# Fitting a nanobody to the ribonuclease VapC

How do you grip a surface that is both greasy and charged? This site on VapC, a ribonuclease from Pseudomonadota, mixes helical leucines, valines and other nonpolar side chains with acidic and basic residues. A binder has to cover the nonpolar surface without stranding those charges away from water.

Here we compare mutants of a 118-residue nanobody, each against the best design so far, called the reference. None was made or tested; all structures and binding effects are predictions. Numbering is sequential along each chain, not an antibody scheme.

Target: MITHLIDTNAVIALIGRKSDALLKRVVDSDEGSIGLSTIVMHELYYGAYKSAKISYNLETLRLFMADFPAVGFEREDALESGEIRAALAAKGTPIGPYDVLIAAQAKTRDLVLITNNVGEFRRVDGLDVEDWTV

Starting nanobody: EVQLVESGGGLVQPGGSLRLSCAASGFSLWLYAMSWVRQAPGKGLEWIGRISAFGRTKYNPSLQSLVTISRDNSKNTLYLQMNSLRAEDTATYYCARVRRDTGELAYWGQGTTVTVSS

Predicted structure:
């Protein structure tokens, strides 16, 4: 049962082994409890395709993604993301366009978002956010 | 699709050394604890040791001076270095993945056979 969604920067930190705290939390989690957004997958694939080691990085991602259930971006997410973006614009505190989509996926499914960028994501009302690097 | 394939076994003289490999596919090796076990002919399974996702190793106390477990994350491969081999080390050697939720060993490979003989 998926309980958490992990954002792009946290995945990059996890794969790069940049945080022992993050790795410990992931390793101690139930298998299949951390979902991987298809928006995050898009960002990771972009990173691989623009890298110096395309084939190596694509294989790394293939192996990595096998361990995390995919979370698609659905019509309900699109509706929620529109509301989030409008609310943030009204406050004058926008967040990144892909971040809005990921936040919507977490909110519509009542998932906790794992991110090391808690300052931006906490601008989203009703979103549970945790930084697993601390 | 999770697979572990052991290799590097063979015939070795007493006192010799050998490095076994365990190639992992279908998962990221560094996200799991991994274990080495062995089975001598006609005997039960004997635990050799484990390496955590963090690279921390633990060994069977009776083997701890003779073996070293390591891994290469870029090759998605686990290693067992064995030194000062004796006839009693003749066995089939297996690697296995440790389940995060139970600690049980899973996805056993087919094994690689080490024979220590003159």
């Amino acid at each position: 049962m998926i309980t958490h969604l992990i954002d792009t920067n946290a995945v990059i930190a996890l794969i790069g082994r940049k945080s022992d705290a993050l790795l410990k939390r992931v390793v101690d989690s139930d298998e299949g409890s951390i979902g991987l957004s298809t928006i995050v997958m898009h960002e990771l694939y972009y990173g691989a395709y623009k890298s110096a080691k395309i084939s190596y990085n694509l294989e790394t991602l293939r192996l990595f993604m096998a361990d995390f259930p995919a979370v698609g971006f659905e019509r309900e997410d699109a509706l929620e993301s529109g509301e989030i973006r409008a609310a943030l614009a009204a406050k004058g505190t926008p967040i990144g366009p892909y971040d809005v989509l990921i936040a919507a996926q977490a909110k519509t499914r009542d998932l906790v978002l794992i991110t090391n960028n808690v300052g931006e994501f906490r601008r989203v009302d009703g979103l549970d956010v945790e930084d697993w690097t601390v | 699709e999770v697979q572990l394939v052991e290799s590097g076994g063979g015939l070795v003289q007493p006192g010799g050394s050998l490095r076994l490999s365990c190639a992992a596919s279908g998962f990221s090796l560094w996200l799991y604890a991994m274990s080495w076990v062995r089975q001598a002919p006609g005997k039960g399974l004997e635990w050799i040791g484990r390496i955590s996702a963090f690279g921390r190793t633990k060994y069977n106390p009776s083997l701890q001076s003779l073996v070293t477990i390591s891994r290469d994350n870029s090759k998605n491969t686990l290693y067992l270095q064995m030194n000062s081999l004796r006839a009693e080390d003749t066995a089939t050697y297996y690697c296995a993945r440790v389940r995060r939720d139970t600690g049980e060993l899973a996805y056993w490979g087919q094994g690689t056979t080490v024979t220590v003989s003159s």

Mutations always belong to the nanobody, whose binding loops are CDR1, CDR2 and CDR3.

## Arg100Trp

Arg100, in CDR3, rests against VapC's Val27 and Glu31. Is tryptophan an improvement?

Prediction: No, it's a step backward. The mutant has no reliable modelled pose, so its contacts cannot explain why.

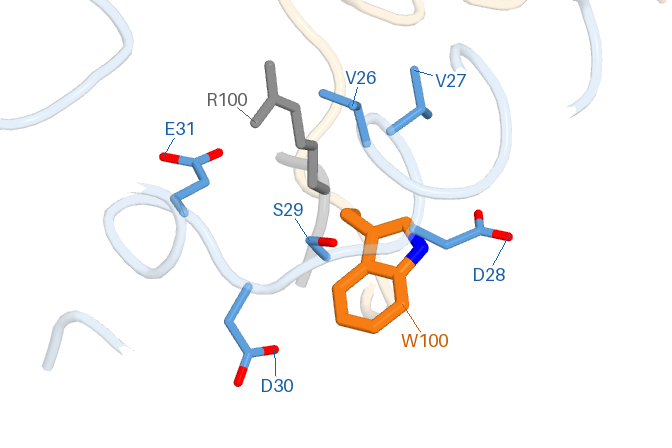
Arg100Trp overlaid on the starting pose, with the old side chain gray, the new one orange and VapC's Val26 through Glu31 blue. The close-ups each come from a single predicted structure, whose polar contacts are dashed; a bond that most other predictions lack is treated as absent in the text.

## Asp101Arg

Next door, Asp101 makes no lasting contact with VapC. Would arginine make binding weaker or stronger?

Prediction: Stronger, most likely. Arg101 lies against VapC's Asp30 and forms a salt bridge with it. The nanobody's Leu31 also gains contact with the target's Phe64, and its Tyr32 with the target's Glu31. A positive charge plausibly suits this acidic loop better than a negative one. This mutant becomes the reference.

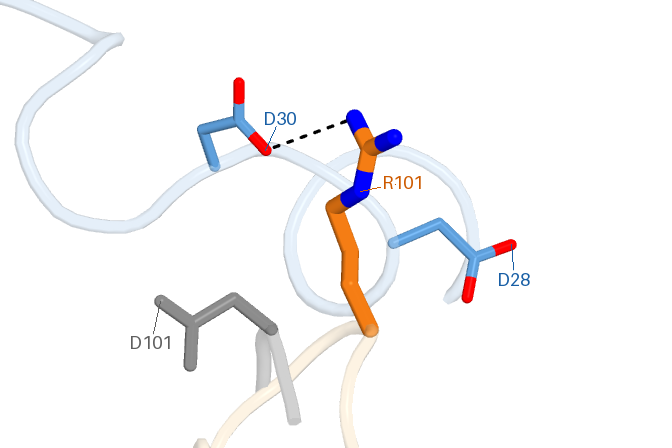
Asp101Arg beside VapC's Asp28 and Asp30.

## Tyr32Leu/Phe54Arg/Arg99Gly/Arg101Leu

Tyr32 in CDR1 touches VapC's Glu31 and hydrogen-bonds to its Asp67. Phe54 in CDR2 covers the target's Asp20, Leu23 and Lys24. In CDR3, Arg99 grazes VapC's Glu31 and Arg101 pairs with its Asp30. With all four replaced, would binding suffer?

Prediction: Yes, it would. No dependable pose emerges. Losing aromatic packing and the salt bridge may contribute, but the effects cannot be separated.

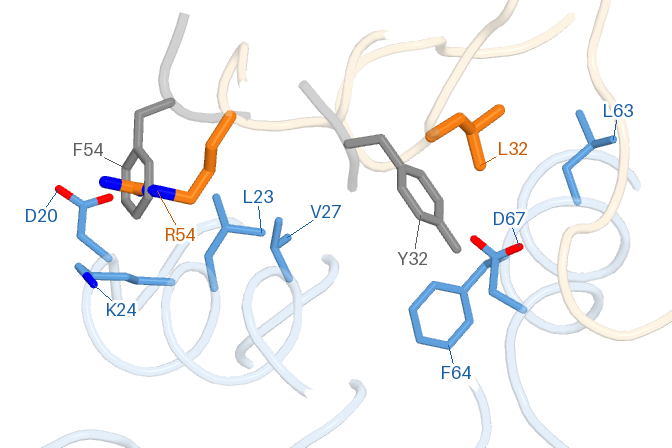
Phe54Arg and Tyr32Leu with VapC residues including Leu23, Lys24 and Asp67.

## Arg100Trp alongside Arg101

In the current reference, Arg100 touches VapC's Val27 and Glu31 and hydrogen-bonds to its Val26 backbone. If we swap in tryptophan, does the nanobody hold on any differently?

Prediction: Yes, it loses much of its hold, and its placement is uncertain. In these surroundings, the ring apparently fails to make up for arginine's interactions.

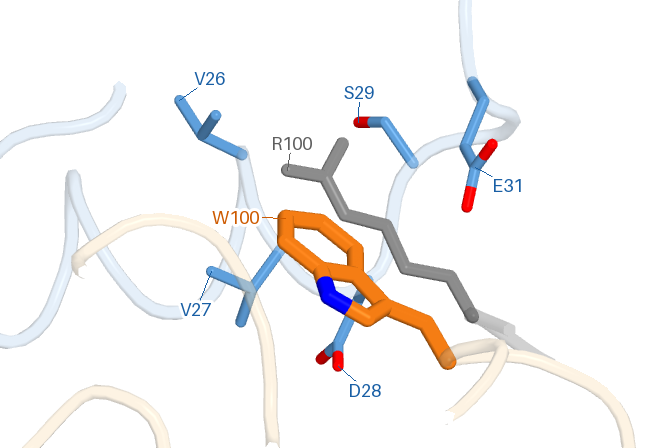
Arg100Trp overlaid on the reference pose near VapC's Val26, Val27 and Glu31.

## Ser28Tyr/Leu31Asn/Tyr32Lys/Phe54Asp

In CDR1, Ser28 hydrogen-bonds to VapC's Asp67 and the backbone of its Leu63 and Phe64, while Leu31 nestles against the target's Phe64, Asp67 and Phe68. The nanobody's Tyr32 and Phe54 supply aromatic contacts. Do these mutations compromise binding?

Prediction: Yes, severely, leaving no convincing pose. Polar replacements probably cover the nonpolar surface poorly, and Asp54 may repel VapC's Asp20.

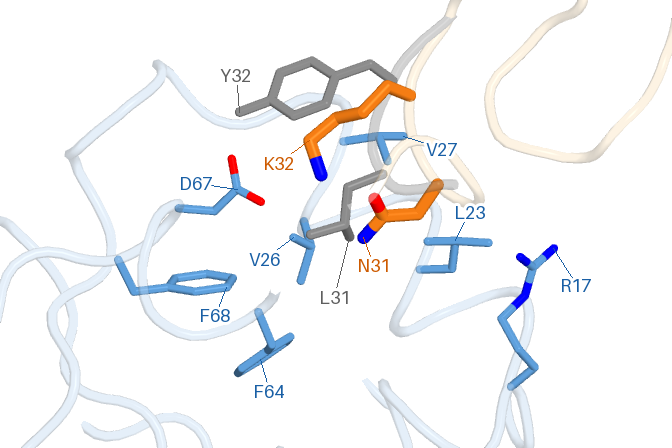
Leu31Asn and Tyr32Lys overlaid on the reference pose near VapC's Phe64, Asp67 and Phe68.

## Trp30Tyr

Trp30 in CDR1 sits against VapC's Leu14, Ile15, Arg17 and Leu23. Which word fits binding with tyrosine here: stronger or weaker?

Prediction: Weaker, by a wide margin, with no settled pose. Tyrosine is still aromatic, but its smaller ring probably cannot span the patch that tryptophan covers.

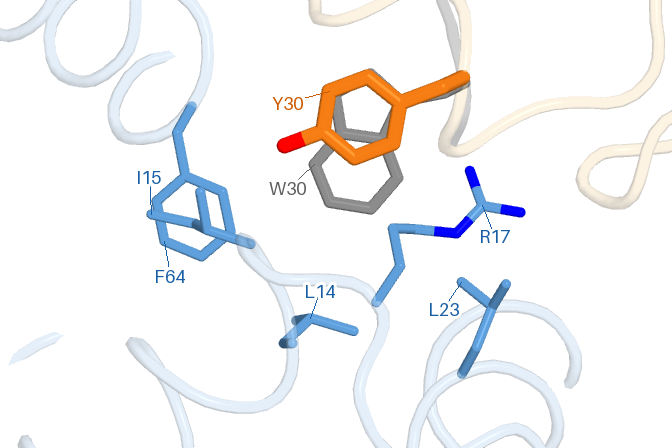
Trp30Tyr overlaid on the reference pose among VapC's Leu14, Ile15, Arg17 and Leu23.

## Phe27Asn/Leu31Ile/Phe54Met/Arg100Lys

Phe27 in CDR1 only brushes VapC's Leu63 and Asp67. Leu31, Phe54 and Arg100 sit more firmly, around the target's Phe68, Leu23 and Val27 respectively. Does this mutant improve on the reference?

Prediction: No, it's a setback, without a trustworthy pose. Three swaps preserve general chemistry while changing shape, so exact fit may matter, though losing the nanobody's Phe27 could also unsettle CDR1.

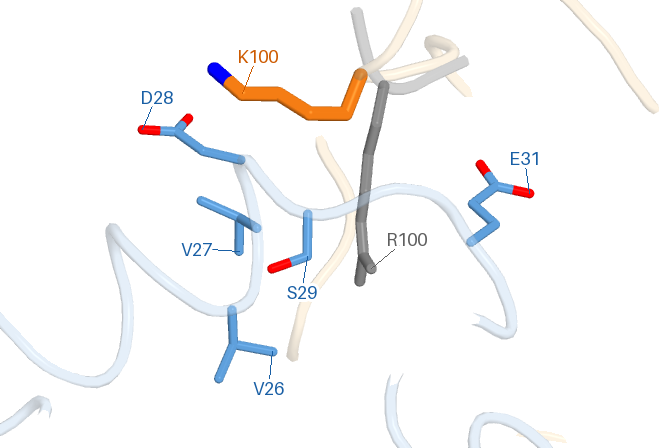
Arg100Lys overlaid on the reference pose near VapC's Val26, Val27 and Glu31.

## Ser28Asn/Leu31Met/Tyr32Asn/Arg101Gln

Ser28, Leu31 and Tyr32 gather around VapC's Asp67, while Arg101 pairs with its Asp30. Would this mutant bind more weakly or more strongly?

Prediction: Much more weakly, most likely. Its position on VapC is unresolved. Neutral glutamine cannot keep the salt bridge, and the CDR1 changes may add to the cost.

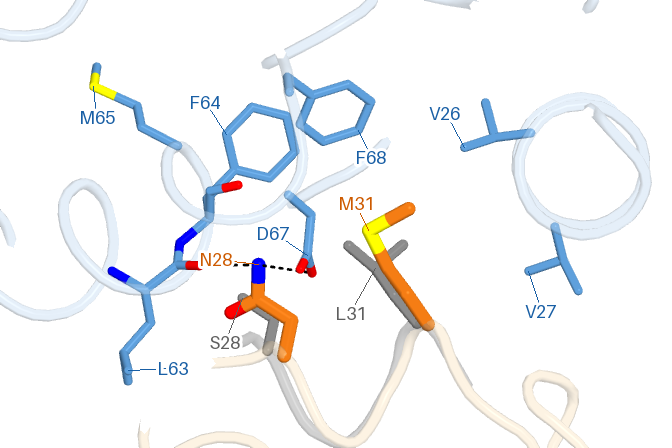
Leu31Met and Ser28Asn with VapC residues including Leu63, Phe64 and Asp67.

## Gly26Tyr/Phe27Arg/Leu31Val/Ala53Leu

Gly26 and Phe27 in CDR1 skim VapC near its Leu63, and Leu31 meets the target's Phe64, Asp67 and Phe68. In CDR2, Ala53's backbone hydrogen-bonds to VapC's Arg17. Would these changes hurt binding?

Prediction: Yes, badly, and no clear pose remains. Valine may be too short, or replacing flexible glycine may strain the loop; neither idea is tested alone.

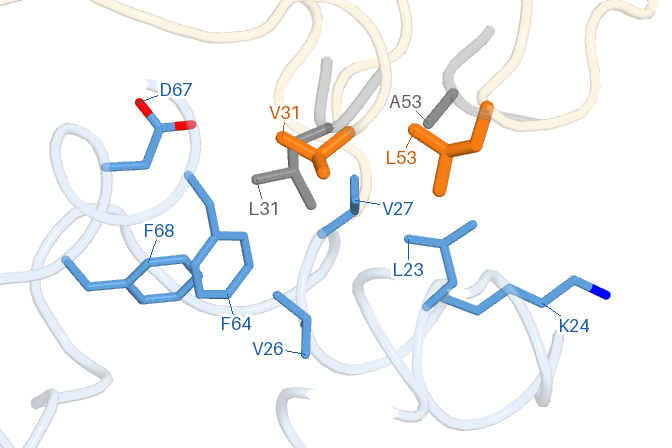
Leu31Val and Ala53Leu with VapC residues including Leu23, Val27 and Phe68.

## Ala33Pro/Ser52Asn/Ala53Val/Ala106Arg

These positions span all three loops, but only Ala53 steadily engages VapC, at the target's Arg17. With these swaps, does the grip change?

Prediction: Not really; it's about the same. Val53 keeps the backbone hydrogen bond and reaches VapC's Leu23 and Val27. Meanwhile, the target's Glu31 loses its contact with the nanobody's Tyr32 and its salt bridge to the nanobody's Arg97. Gains and losses may cancel, and the reference stays.

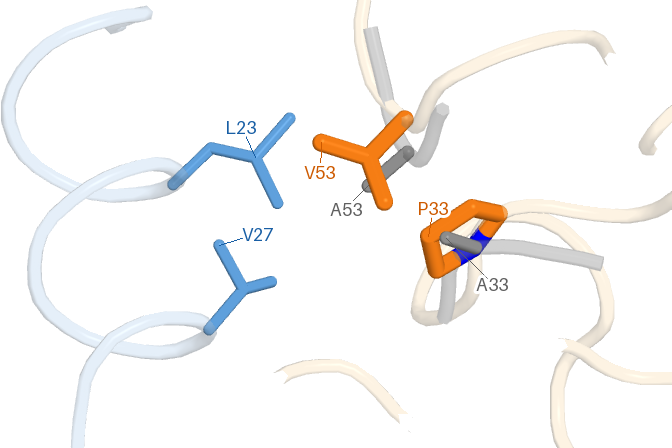
Ala53Val and Ala33Pro with VapC's Leu23 and Val27.

## Trp30Ile

Trp30 lies across the patch around VapC's Leu14 and Ile15. Does isoleucine compromise binding?

Prediction: Yes, binding is compromised, and the pose is uncertain. Together with the tyrosine result, this suggests that the patch favors a broad ring system, beyond simple greasiness.

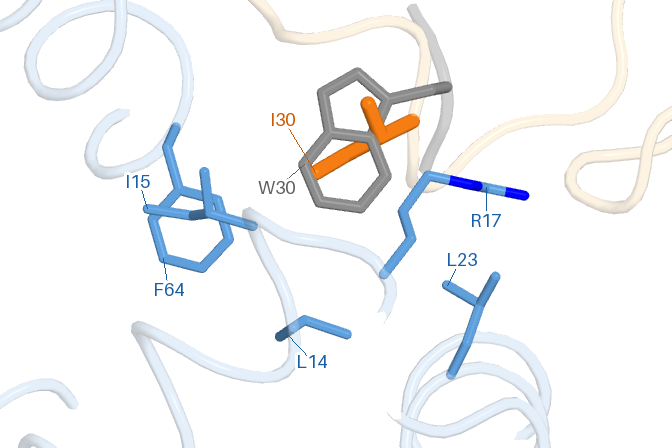
Trp30Ile among VapC's Leu14, Ile15, Arg17, Leu23 and Phe64.

## Arg99Lys

Arg99 makes only glancing contact with VapC's Glu31, and lysine carries the same charge. Is binding stronger or weaker?

Prediction: Weaker, with no reliable pose. Such a faint contact does not explain the loss.

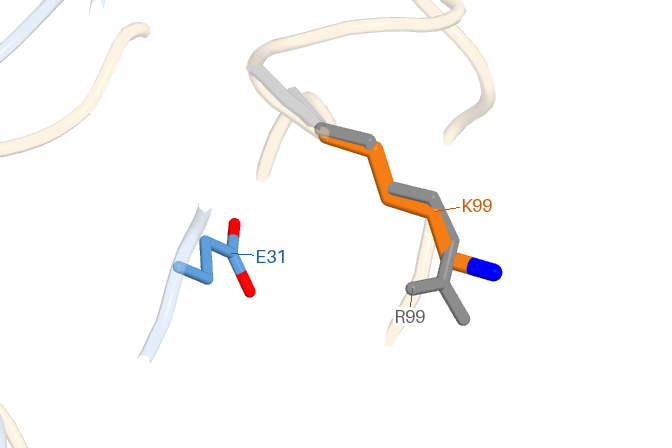
Arg99Lys near VapC's Glu31.

## Tyr32Asn

Tyr32 leans on VapC's Glu31 and Asp67, hydrogen-bonding to the latter. Is asparagine an improvement?

Prediction: No, it's a large step backward, and no firm pose appears. Asparagine can form hydrogen bonds, but it probably lacks the reach and packing surface of tyrosine.

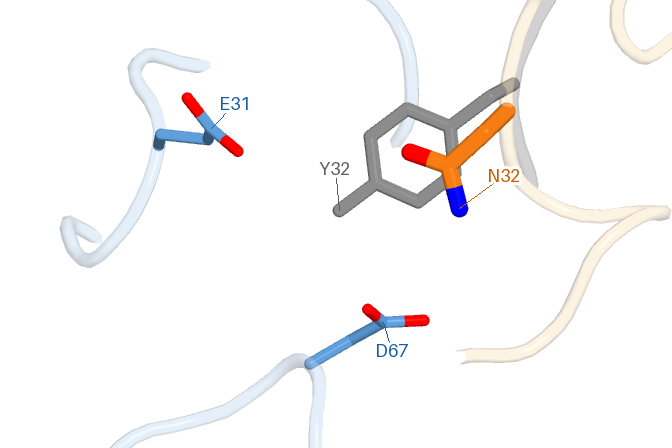
Tyr32Asn with VapC's Glu31 and Asp67.

## Leu29Phe/Ala53Val/Arg56Asp/Arg100Trp

Leu29 in CDR1 and Arg56 in CDR2 have no stable target contacts. Ala53 hydrogen-bonds to VapC's Arg17, and Arg100 engages its Val26, Val27 and Glu31. Would this combination weaken or strengthen binding?

Prediction: Strengthen it greatly, most likely. This mutant becomes the reference.

Trp100 spreads across VapC's Val26, Val27, Glu31, Asp67 and Phe68, and its backbone hydrogen-bonds to that glutamate. Val53 trades its position's hydrogen bond for packing against the target's Leu23 and Val27. The nanobody's Arg99 settles against VapC's Glu31, while Arg101 adds contact with the target's Asp28 and a backbone-to-backbone hydrogen bond with its Val27. The nanobody's Ser28 and Leu31 give up some contacts.

Broader nonpolar coverage is a plausible reason for the gain. Yet Arg100Trp alone is unfavorable in both earlier backgrounds, and Ala53Val appears in a neutral mutant, so the credit belongs to the combination.

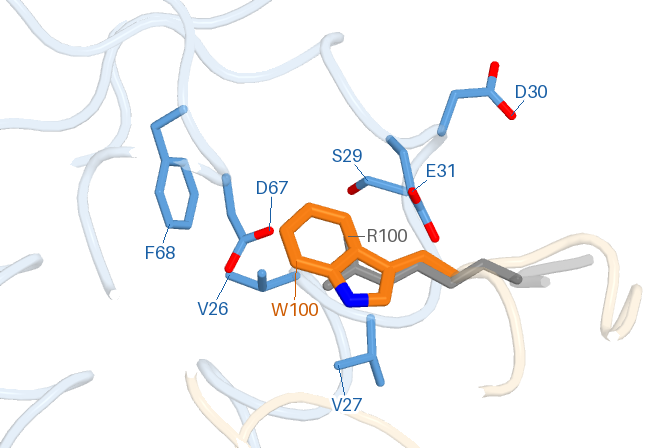
Arg100Trp with VapC residues including Val26, Val27, Glu31 and Phe68.

## Ser28Asn/Leu31Tyr/Val53Asn/Trp100Arg

Ser28 now hydrogen-bonds to VapC's Phe64 backbone, and Leu31 touches the target's Asp67 and Phe68. Val53 and Trp100 both cover VapC's Val27 and nearby residues. Would binding suffer from these replacements?

Prediction: Yes, greatly. Asn28 hydrogen-bonds to VapC's Asp67 and Leu63 backbone, and Tyr31 adds contact with the target's Val27. But Asn53 misses VapC's Leu23, and Arg100, although hydrogen-bonded to the target's Val27 and Ser29 backbone, loses most of tryptophan's packing. The new polar contacts apparently cannot repay that loss.

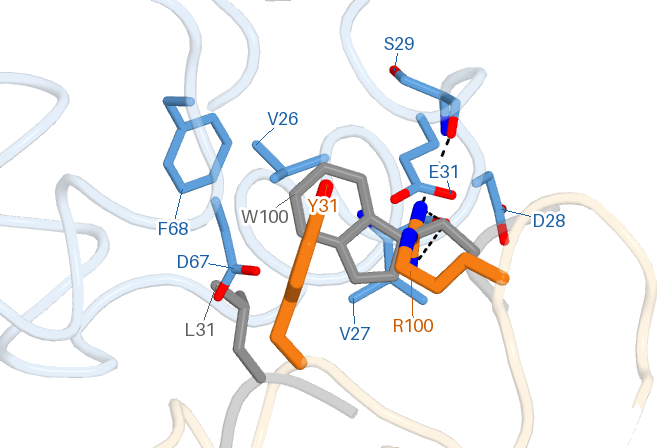
Trp100Arg and Leu31Tyr with VapC residues including Val27, Ser29, Asp67 and Phe68.

## What VapC wants from a binder

The best design overall carries Leu29Phe/Ala53Val/Arg56Asp/Arg100Trp/Asp101Arg. It is predicted to bind far better than the start, with a confidently modelled interface.

Final nanobody: EVQLVESGGGLVQPGGSLRLSCAASGFSFWLYAMSWVRQAPGKGLEWIGRISVFGDTKYNPSLQSLVTISRDNSKNTLYLQMNSLRAEDTATYYCARVRWRTGELAYWGQGTTVTVSS

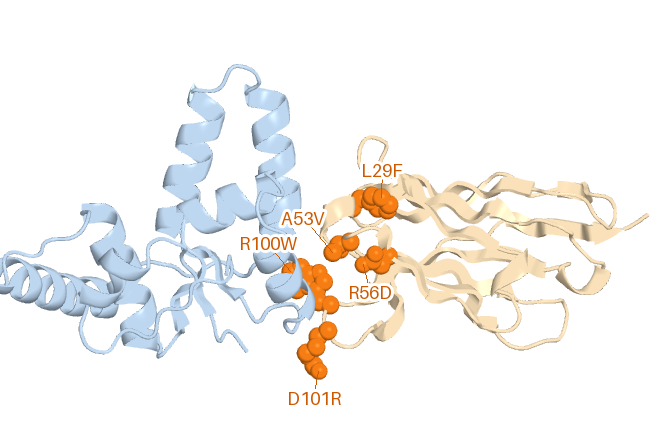
The final complex, with VapC pale blue, the nanobody pale orange and side chains that differ from the start as orange spheres.

The predictions favor broad nonpolar coverage: Trp30 on VapC's Leu14 and Ile15, Val53 and Phe54 around its Leu23, and Leu31 and Trp100 against its Phe68. Tryptophan at 100 is favored only in the company of the nanobody's Phe29, Val53 and Asp56, whose separate contributions are unknown.

They also favor well-placed polar partners: Arg101 for VapC's Asp30, Tyr32 for its Asp67, and Ser28 for its Phe64 backbone.

In the nanobody, they argue against shrinking Trp30 or Tyr32, exchanging Arg99 for lysine, or making several nonpolar contact residues polar at once.